Designing a minibinder against a Bet v I/Major latex protein domain

The target was a Bet v I/Major latex protein domain-containing protein from flowering plants (Mesangiospermae), and the sequence used may represent only one of its domains.

Target sequence: MVSGSFSKETPLSVPIDRLWKARILDAHNLLPKIFPAFISSVEIIEGDGGIGTVGKVNLTEVVGGYDFVKSKIEELDNEKHIVKESVVEGGLIGTKLNSYTLEHRFEEGGEGKTVERLTVEYESLDETPLSPEEQSQIAGRLSGVTKAVEGYLLANPTAYV

Starting binder, 70 residues: SIEEEERKVMEEIRREIEELEKKMKENGDANFEETFDLVVAAILVAQYFAALEDGNEEGAELIKKILESL

A model of the two together, with the target as the first chain:
């Protein structure tokens, strides 16, 4: 097994508090609404939304490869706008990766703007690390979710205020 | 006009997404990564037109900038 880490920064034209509420705190309601082609539902399996909460994202047939992603909140800092989740089942587990975590860190990016830093830490199943292309695809997918949420917030100026 | 040019660009993106969806339904030639990127673009285009319909020109302009950055 080989360990690796990669990050992507995404600038966004929405205030940090609106983004934190929409992308992180209320994602289980919002993401199925804006991504019905890929996400059929998001369930809270255990916990109340804080550290230790286990969530399950059920995926549509279009995704292929896996039917769900189950993750656990490992860190949640509402003051610093940092969340870290470990994927415990589904997703890339068992096909490409032995384990991985996703960290979302949001920082003020200027007036009414935010920068999201996405960090992925992983252990590969075998001696082959993720290629640069694979890393770019994973990071692009994750940042794409945040950009769709940004679009939602821009189109709905009273949401998550 | 500039508004007409913007609408044409957005309609072209919508058309590309429809073609990809058709390919996915017929034979699955498009891979998941190409599909994901175009679905994000489709969502943003729908959000852009929703903002325009509501008279939210500032929101629509910012959404257009997101699309241009993809």
């Amino acid at each position: 097994m080989v360990s690796g880490s990669f990050s992507k920064e995404t600038p966004l034209s929405v205030p940090i508090d609106r983004l934190w509420k929409a992308r992180i705190l209320d994602a289980h309601n919002l993401l199925p609404k804006i991504f019905p082609a890929f996400i059929s539902s998001v369930e809270i399996i255990e916990g109340d939304g804080g550290i230790g909460t286990v969530g399950k994202v059920n995926l549509t047939e279009v995704v292929g490869g896996y039917d769900f992603v189950k993750s656990k909140i490992e860190e949640l800092d509402n003051e610093k706008h940092i969340v870290k989740e470990s994927v415990v089942e589904g997703g890339l587990i068992g096909t490409k990766l032995n384990s991985y975590t996703l960290e979302h860190r949001f920082e003020e990016g200027g007036e009414g703007k935010t920068v999201e830093r996405l960090t992925v830490e992983y252990e590969s199943l075998d001696e082959t690390p993720l290629s640069p292309e694979e890393q770019s695809q994973i990071a692009g997918r994750l940042s794409g979710v945040t950009k769709a949420v940004e679009g939602y917030l821009l189109a709905n100026p009273t949401a998550y205020v | 006009s500039i508004e007409e040019e913007e609408r044409k660009v957005m309609e072209e993106i919508r058309r590309e997404i429809e073609e990809l969806e058709k390919k996915m339904k017929e034979n699955g030639d498009a891979n998941f990564e190409e599909t994901f990127d175009l679905v994000v673009a489709a969502i943003l285009v729908a959000q852009y037109f929703a903002a325009l319909e509501d008279g939210n020109e500032e929101g629509a302009e910012l959404i257009k900038k997101i699309l241009e950055s993809l």

The site ran along a target helix from Gln137 to Ala155, bordered by Ile34, Phe35, Phe38 and a loop carrying Val62 and Val63. The binder faced it with its second and third helices.

Every structure and binding outcome described here came from computation, and none from measurement. Each variant carried two substitutions in the binder and was compared with the template, meaning the best design up to that point.

1. What p.Ala51Glu and p.Asp54Glu did, basically, was reduce predicted binding sharply. In the binder's second helix, Ala51 had rested against target Ala155, which Asp54 only grazed. The variant had no reliable placement on the target. A charged side chain may have been too large and polar for Ala51's spot, and the starting design remained the template.

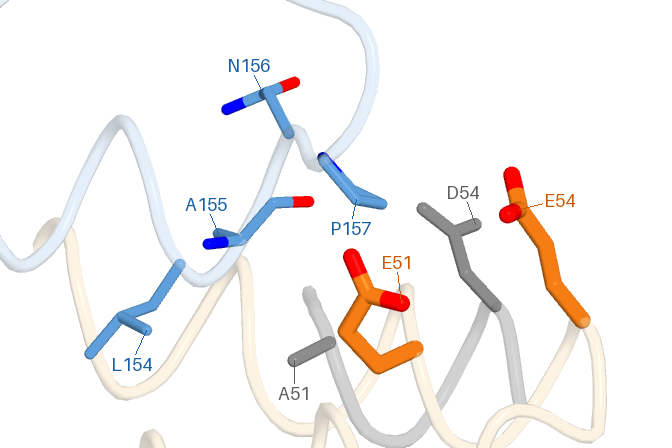
Substitutions p.Ala51Glu and p.Asp54Glu near target Ala155 and Asn156, with old side chains gray, new ones orange and target residues blue. Here and below, any dashes link polar atoms that lie close in one sampled model; only those that persist from model to model count as bonds in the text.

2. Once p.Phe36His and p.Gln47Leu were introduced, binding was expected to fall far below the template's. Binder Phe36 had lain against target Phe35, Phe38, Arg141 and Gly144. Farther along the second helix, binder Gln47 had touched target Gly151 and Tyr152 and hydrogen-bonded to the backbone of Ala148 and Tyr152. No dependable complex emerged. Histidine is less hydrophobic than phenylalanine and leucine cannot make those bonds, so either could have contributed.

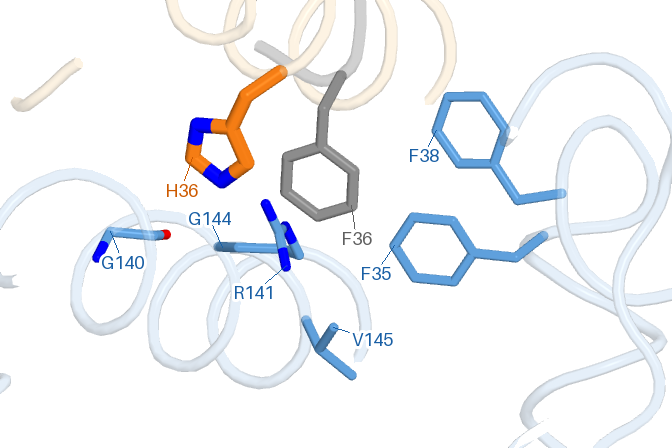
Substitution p.Phe36His, overlaid on the earlier pose, with target Phe35, Phe38 and Arg141.

3. With p.Phe32Leu and p.Ala51Met, the binder's modelled hold loosened greatly. Binder Phe32, early in the second helix, had spanned target Phe38, Val63 and Arg141, while Ala51 had met target Ala155. The variant's position was too uncertain to assign contacts. Losing a broad ring and crowding a small residue's space were both plausible causes.

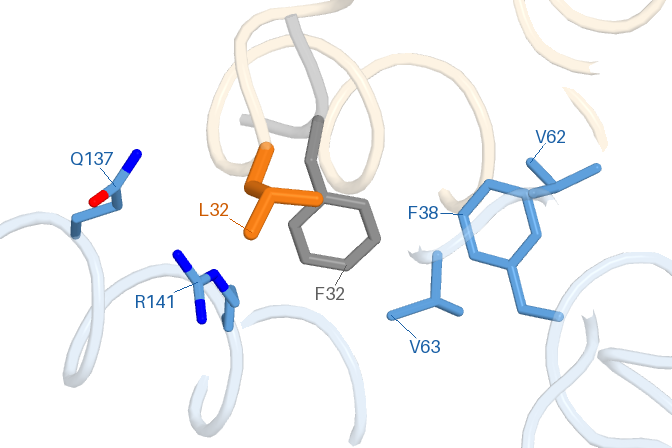
Substitution p.Phe32Leu with target Phe38, Val63 and Arg141.

4. The p.Glu33Leu and p.Asp54Tyr variant was built from the template and was predicted to be much the weaker binder. Binder Glu33 had touched target Gln137 and formed a salt bridge with Arg141, whereas Asp54 had hardly reached target Ala155. No convincing arrangement was found. Leucine could not pair with arginine's charge, though the bulky tyrosine may also have mattered.

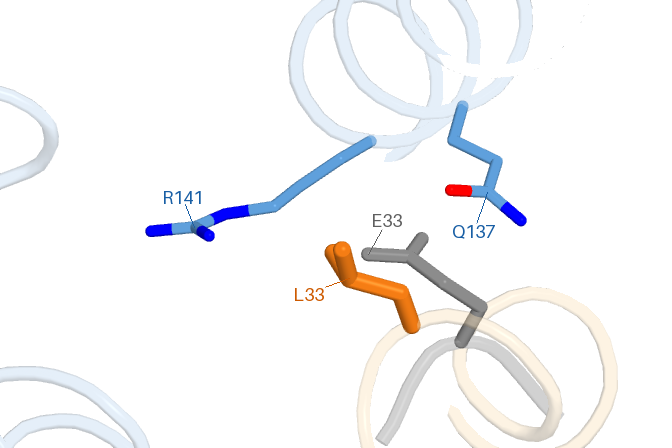
Substitution p.Glu33Leu with target Gln137 and Arg141.

5. For p.Phe32His and p.Gln47Asp, the computed verdict was inconsequential. Binder His32 gave up target Phe38 and Arg141 but kept Val63, touched Gly64 and hydrogen-bonded to the backbone of Val62. Binder Asp47 kept target Gly151 and the backbone bond to Tyr152, lost the bond to Ala148 and reached Ala155. Binder Val39 also gained target Phe35. Gains and losses apparently balanced, and the template was retained.

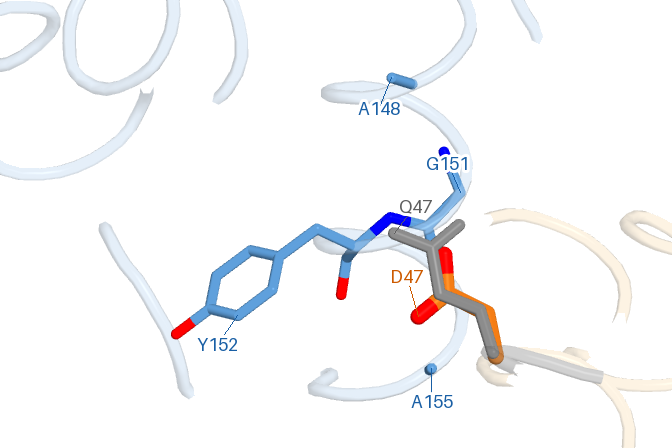
Substitution p.Gln47Asp with target Ala148, Gly151, Tyr152 and Ala155.

6. What p.Phe32Tyr and p.Gln47Val did was cut predicted binding severely. The binder was not placed with any certainty, so nothing could be said of Phe32's former contacts with target Phe38, Val63 and Arg141. Tyrosine added a hydroxyl there, while valine, short and nonpolar, could not reproduce Gln47's bonds to the target backbone. Their effects could not be separated.

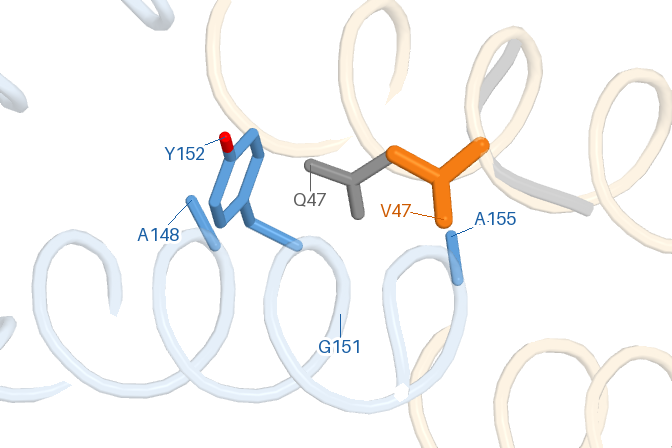
Substitution p.Gln47Val, overlaid on the earlier pose, with target Ala148, Gly151 and Tyr152.

7. Once p.Thr35Asn and p.Gln47Met were made, binding was expected to decrease steeply. In the second helix, binder Thr35 had leaned on target Phe38, but Asn35 made no lasting contact. Binder Met47 exchanged the backbone hydrogen bonds for a wider nonpolar footprint on target Ile34, Gly151, Tyr152 and Ala155. That evidently did not make up for the losses, which may have included threonine's methyl group beside the aromatic ring.

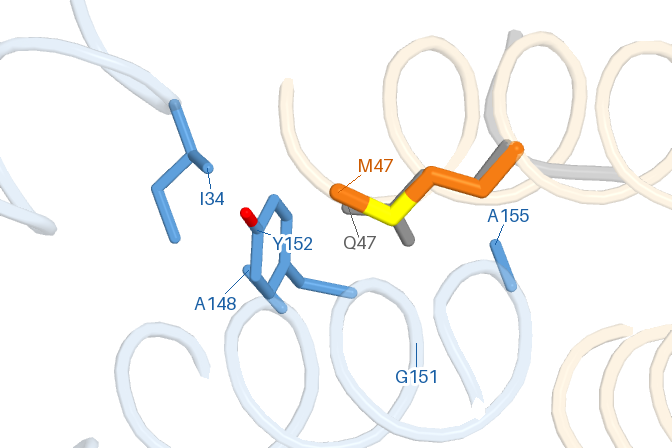
Substitution p.Gln47Met with target Ile34, Gly151, Tyr152 and Ala155.

8. With p.Ile66Tyr and p.Ser69Thr, the predicted hold became far looser. In the third helix, binder Ile66 had sat against target Lys147 and Glu150, and Ser69 had just brushed Lys147. The variant lacked a trustworthy binding geometry. Tyrosine's bulk was a possible cause, but no contacts were available to test the idea.

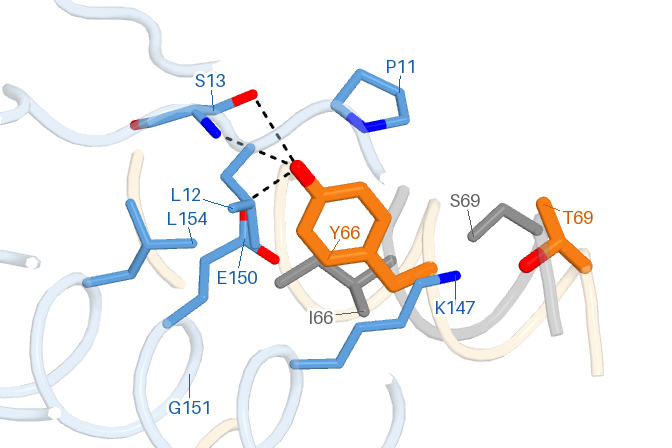
Substitutions p.Ile66Tyr and p.Ser69Thr with target Lys147, Glu150 and Leu154.

9. The p.Thr35Leu and p.Ala50Lys variant was predicted to be the stronger binder. Binder Leu35 kept threonine's contact with target Phe38 while offering a wholly nonpolar side chain. Late in the second helix, Ala50 had made no regular contact, but Lys50 reached target Asn156 with a hydrogen bond. Target Ala155 now met binder Gln47 instead of Ala51. Either substitution could have helped, and both were carried forward in the new template.

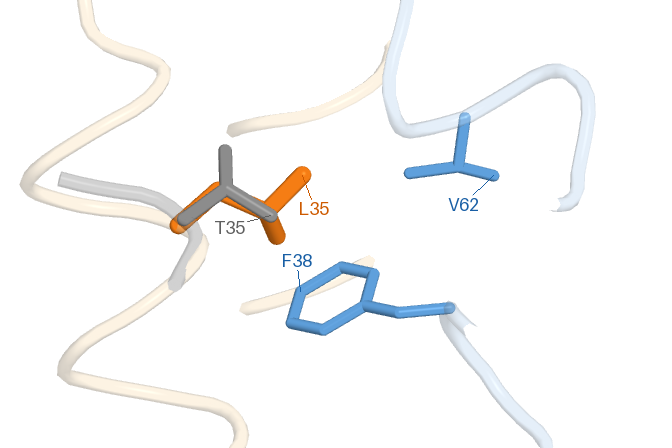
Substitution p.Thr35Leu with target Phe38 and Val62.

10. For p.Leu44His and p.Lys50Gly, the computed verdict was detrimental. Binder Leu44, in the second helix, had skimmed target Lys147, Ala148 and Gly151. His44 settled against Lys147 and bonded to its backbone, but Gly50 lost the bond to target Asn156, and binder Gln47 lost target Tyr152 and Ala155. New contacts from binder Val39, Ala51 and Asn56 did not compensate. Glycine may also have weakened the helix.

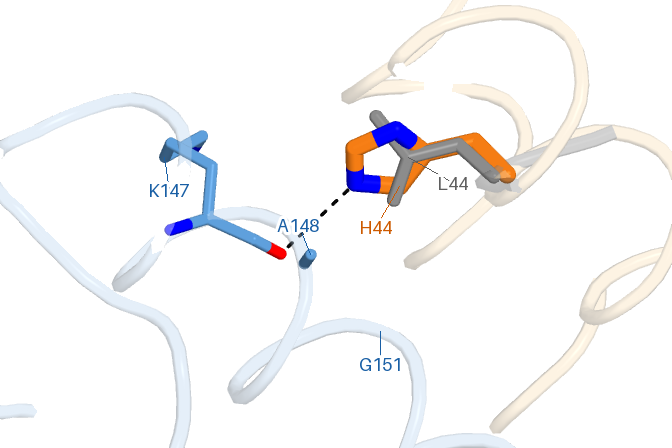
Substitution p.Leu44His with target Lys147, Ala148 and Gly151.

11. What p.Met24Tyr and p.Ile63Phe did was lower predicted binding drastically. Binder Met24, in the first helix, had scarcely touched target Val62, whereas Ile63, in the third, had fitted against target Gly151, Leu154 and Ala155. No credible complex was obtained. A rigid ring may have overfilled that close junction between helices, although the tyrosine could not be excluded.

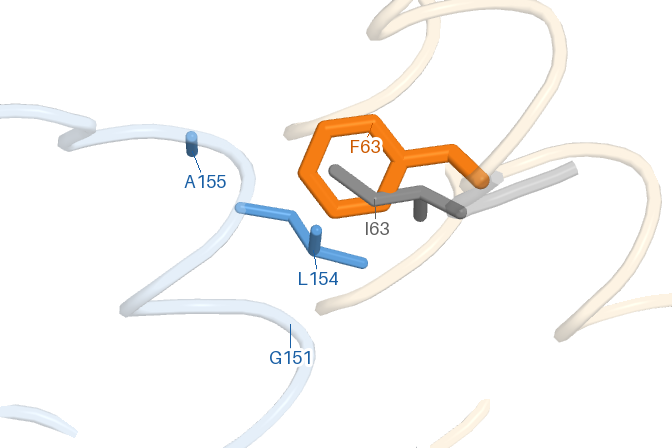
Substitution p.Ile63Phe with target Gly151, Leu154 and Ala155.

12. Once p.Glu33Asn and p.Phe36Asn were introduced, binding was expected to decrease. Binder Asn33 kept target Gln137 and bonded to Ser136, but lost the salt bridge to Arg141. Binder Asn36 kept target Arg141 and bonded to the backbone of Gly140, but left Phe38 and Gly144. Nearby, binder Phe32 shifted from target Val63 and Arg141 toward Gln137, and Leu35 lost target Phe38. New hydrogen bonds seemed a poor exchange for nonpolar packing and a charge pair.

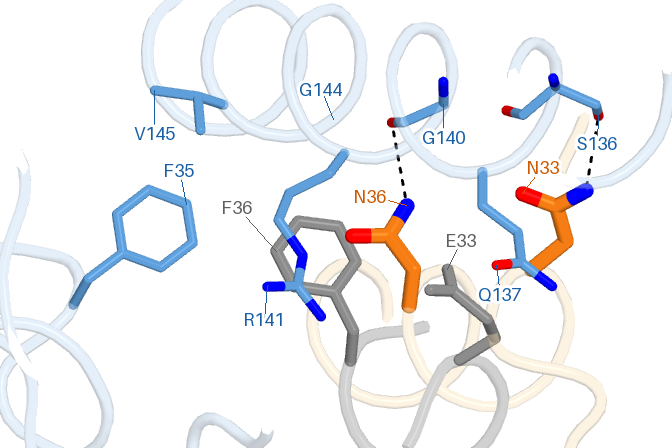
Substitutions p.Phe36Asn and p.Glu33Asn with target Ser136, Gln137, Gly140 and Arg141.

13. With p.Phe36Trp and p.Val39Thr, the modelled hold was essentially unchanged. Binder Trp36 retained target Phe38, Arg141 and Gly144 and also reached Phe35 and Val145. One turn along, Thr39 met target Phe38 as valine had. The site apparently had room for a larger ring, though threonine's polarity may have offset any benefit. Neither substitution was kept.

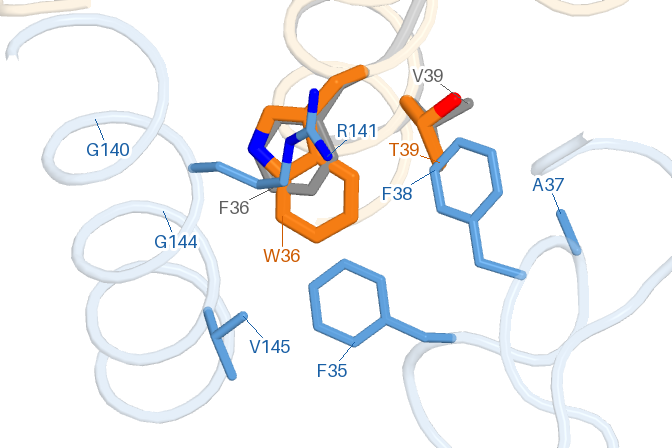
Substitutions p.Phe36Trp and p.Val39Thr with target Phe35, Phe38, Arg141 and Val145.

14. The p.Leu20Val and p.Gln47Phe variant was predicted to bind more strongly than the template. Position 20, in the binder's first helix, had no persistent target contact before or after. Binder Phe47 gave up the backbone hydrogen bonds, kept target Gly151, Tyr152 and Ala155, and added Ile34. Methionine had reached the same residues in variant 7, so the flat, rigid ring may have fitted better over the glycine, though the accompanying substitutions differed. Phe47 was the likelier contributor, and both changes entered the template.

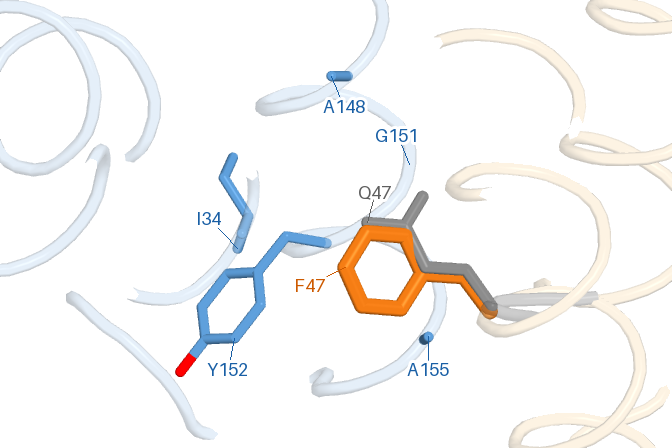
Substitution p.Gln47Phe with target Ile34, Gly151, Tyr152 and Ala155.

15. For p.Glu33Asp and p.Ile66Asn, the computed verdict was neutral. Binder Asp33 preserved the salt bridge to target Arg141 and added a hydrogen bond to Gln137. Binder Asn66 replaced isoleucine's packing on target Glu150 with hydrogen bonds to Lys147 and Glu150. Both side chains seemed to suit their polar surroundings, but the template stayed as it was.

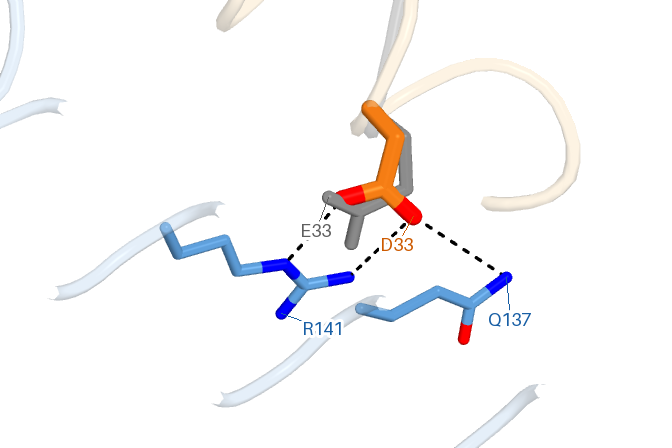
Substitution p.Glu33Asp with target Gln137 and Arg141.

16. What p.Leu35Glu and p.Leu62Ile did was weaken predicted binding greatly. Binder Glu35 lost leucine's contact with target Phe38, as asparagine had lost threonine's. In the third helix, Ile62 kept target Leu154 but no longer reached Ser13. A charge beside the aromatic ring was the more obvious suspect, though it was not tested alone.

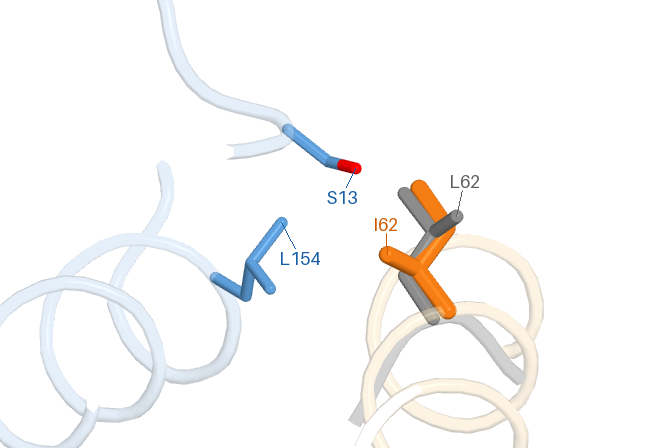
Substitution p.Leu62Ile with target Ser13 and Leu154.

17. Once p.Phe32Leu and p.Ile43Phe were made, binding was expected to drop far below the template's. Binder Leu32 kept only target Val63, losing Phe38 and Arg141. In the middle of the second helix, Phe43 met target Ile34 and Pro36 instead of Phe35, against which isoleucine had rested. Both changes thus withdrew packing from the target's phenylalanines, a plausible source of the decline.

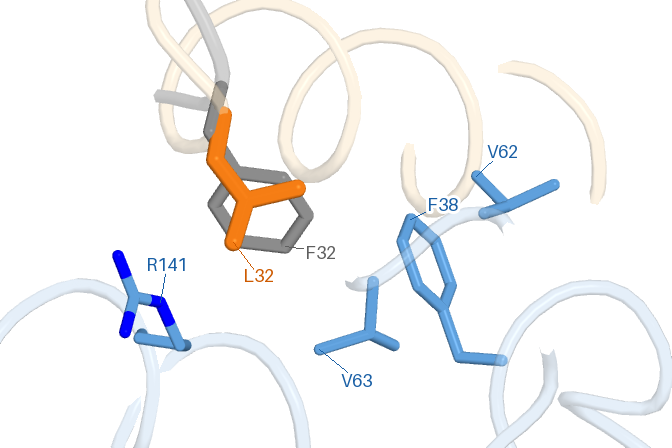
Substitution p.Phe32Leu with target Phe38, Val62, Val63 and Arg141.

18. With p.Phe47Arg and p.Gly59Asp, the predicted hold loosened markedly. Binder Phe47 had covered target Ile34, Gly151, Tyr152 and Ala155, and Gly59, in the third helix, had lightly touched target Leu154. The variant could not be positioned reliably. Both substitutions put charges beside largely nonpolar surface, which may have been costly.

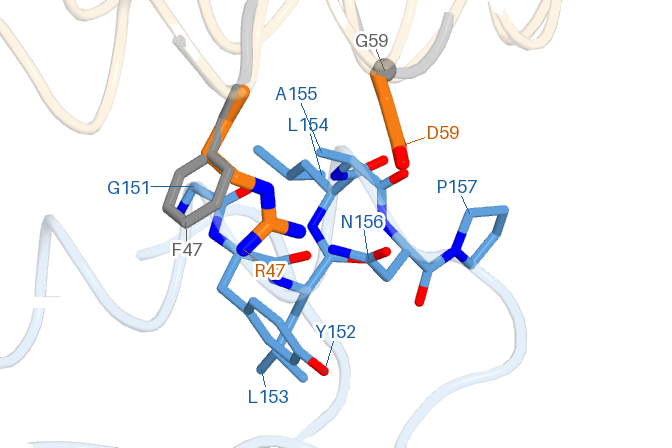
Substitutions p.Phe47Arg and p.Gly59Asp, overlaid on the earlier pose, with target Gly151, Tyr152, Leu154 and Ala155.

The best design overall was variant 14, carrying p.Leu20Val, p.Thr35Leu, p.Gln47Phe and p.Ala50Lys. It was predicted to bind far better than the starting design, and its interface was modelled with confidence.

Final sequence: SIEEEERKVMEEIRREIEEVEKKMKENGDANFEELFDLVVAAILVAFYFKALEDGNEEGAELIKKILESL

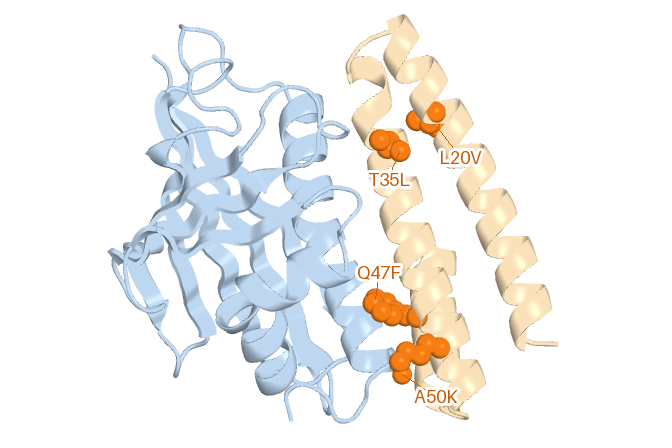
The whole final complex, with the target pale blue, the binder pale orange and side chains that differ from the start as orange spheres.

Because substitutions came in pairs, the preferences at single positions remained inferences. Around target Phe35 and Phe38, the predictions favored a nonpolar face built from binder Phe32, Leu35, Phe36, Val39, Val40 and Ile43. Position 36 appeared to need a large hydrophobic ring, either phenylalanine or tryptophan, and position 32 tolerated histidine in one pairing. Beside them, an acidic residue at binder position 33 suited target Arg141.

At the other end, the predictions favored binder Phe47 over target Gly151 and Tyr152, Lys50 reaching target Asn156, and the aliphatic Leu62 and Ile63 against target Leu154, whose backbone also bonded to binder Asn56. Binder position 66 accepted isoleucine or asparagine.

The predictions argued against asparagine or glutamate at binder position 35, histidine or asparagine at 36, leucine at 32, loss of the charge at 33, and larger residues at 43, 51, 63 and 66. At position 47, hydrophobicity alone did not appear sufficient, since variants with leucine, valine or methionine all fared poorly, as did the one with arginine. Overall, the predictions favored well-fitted nonpolar packing at both ends of the site, with polar partners along its edges.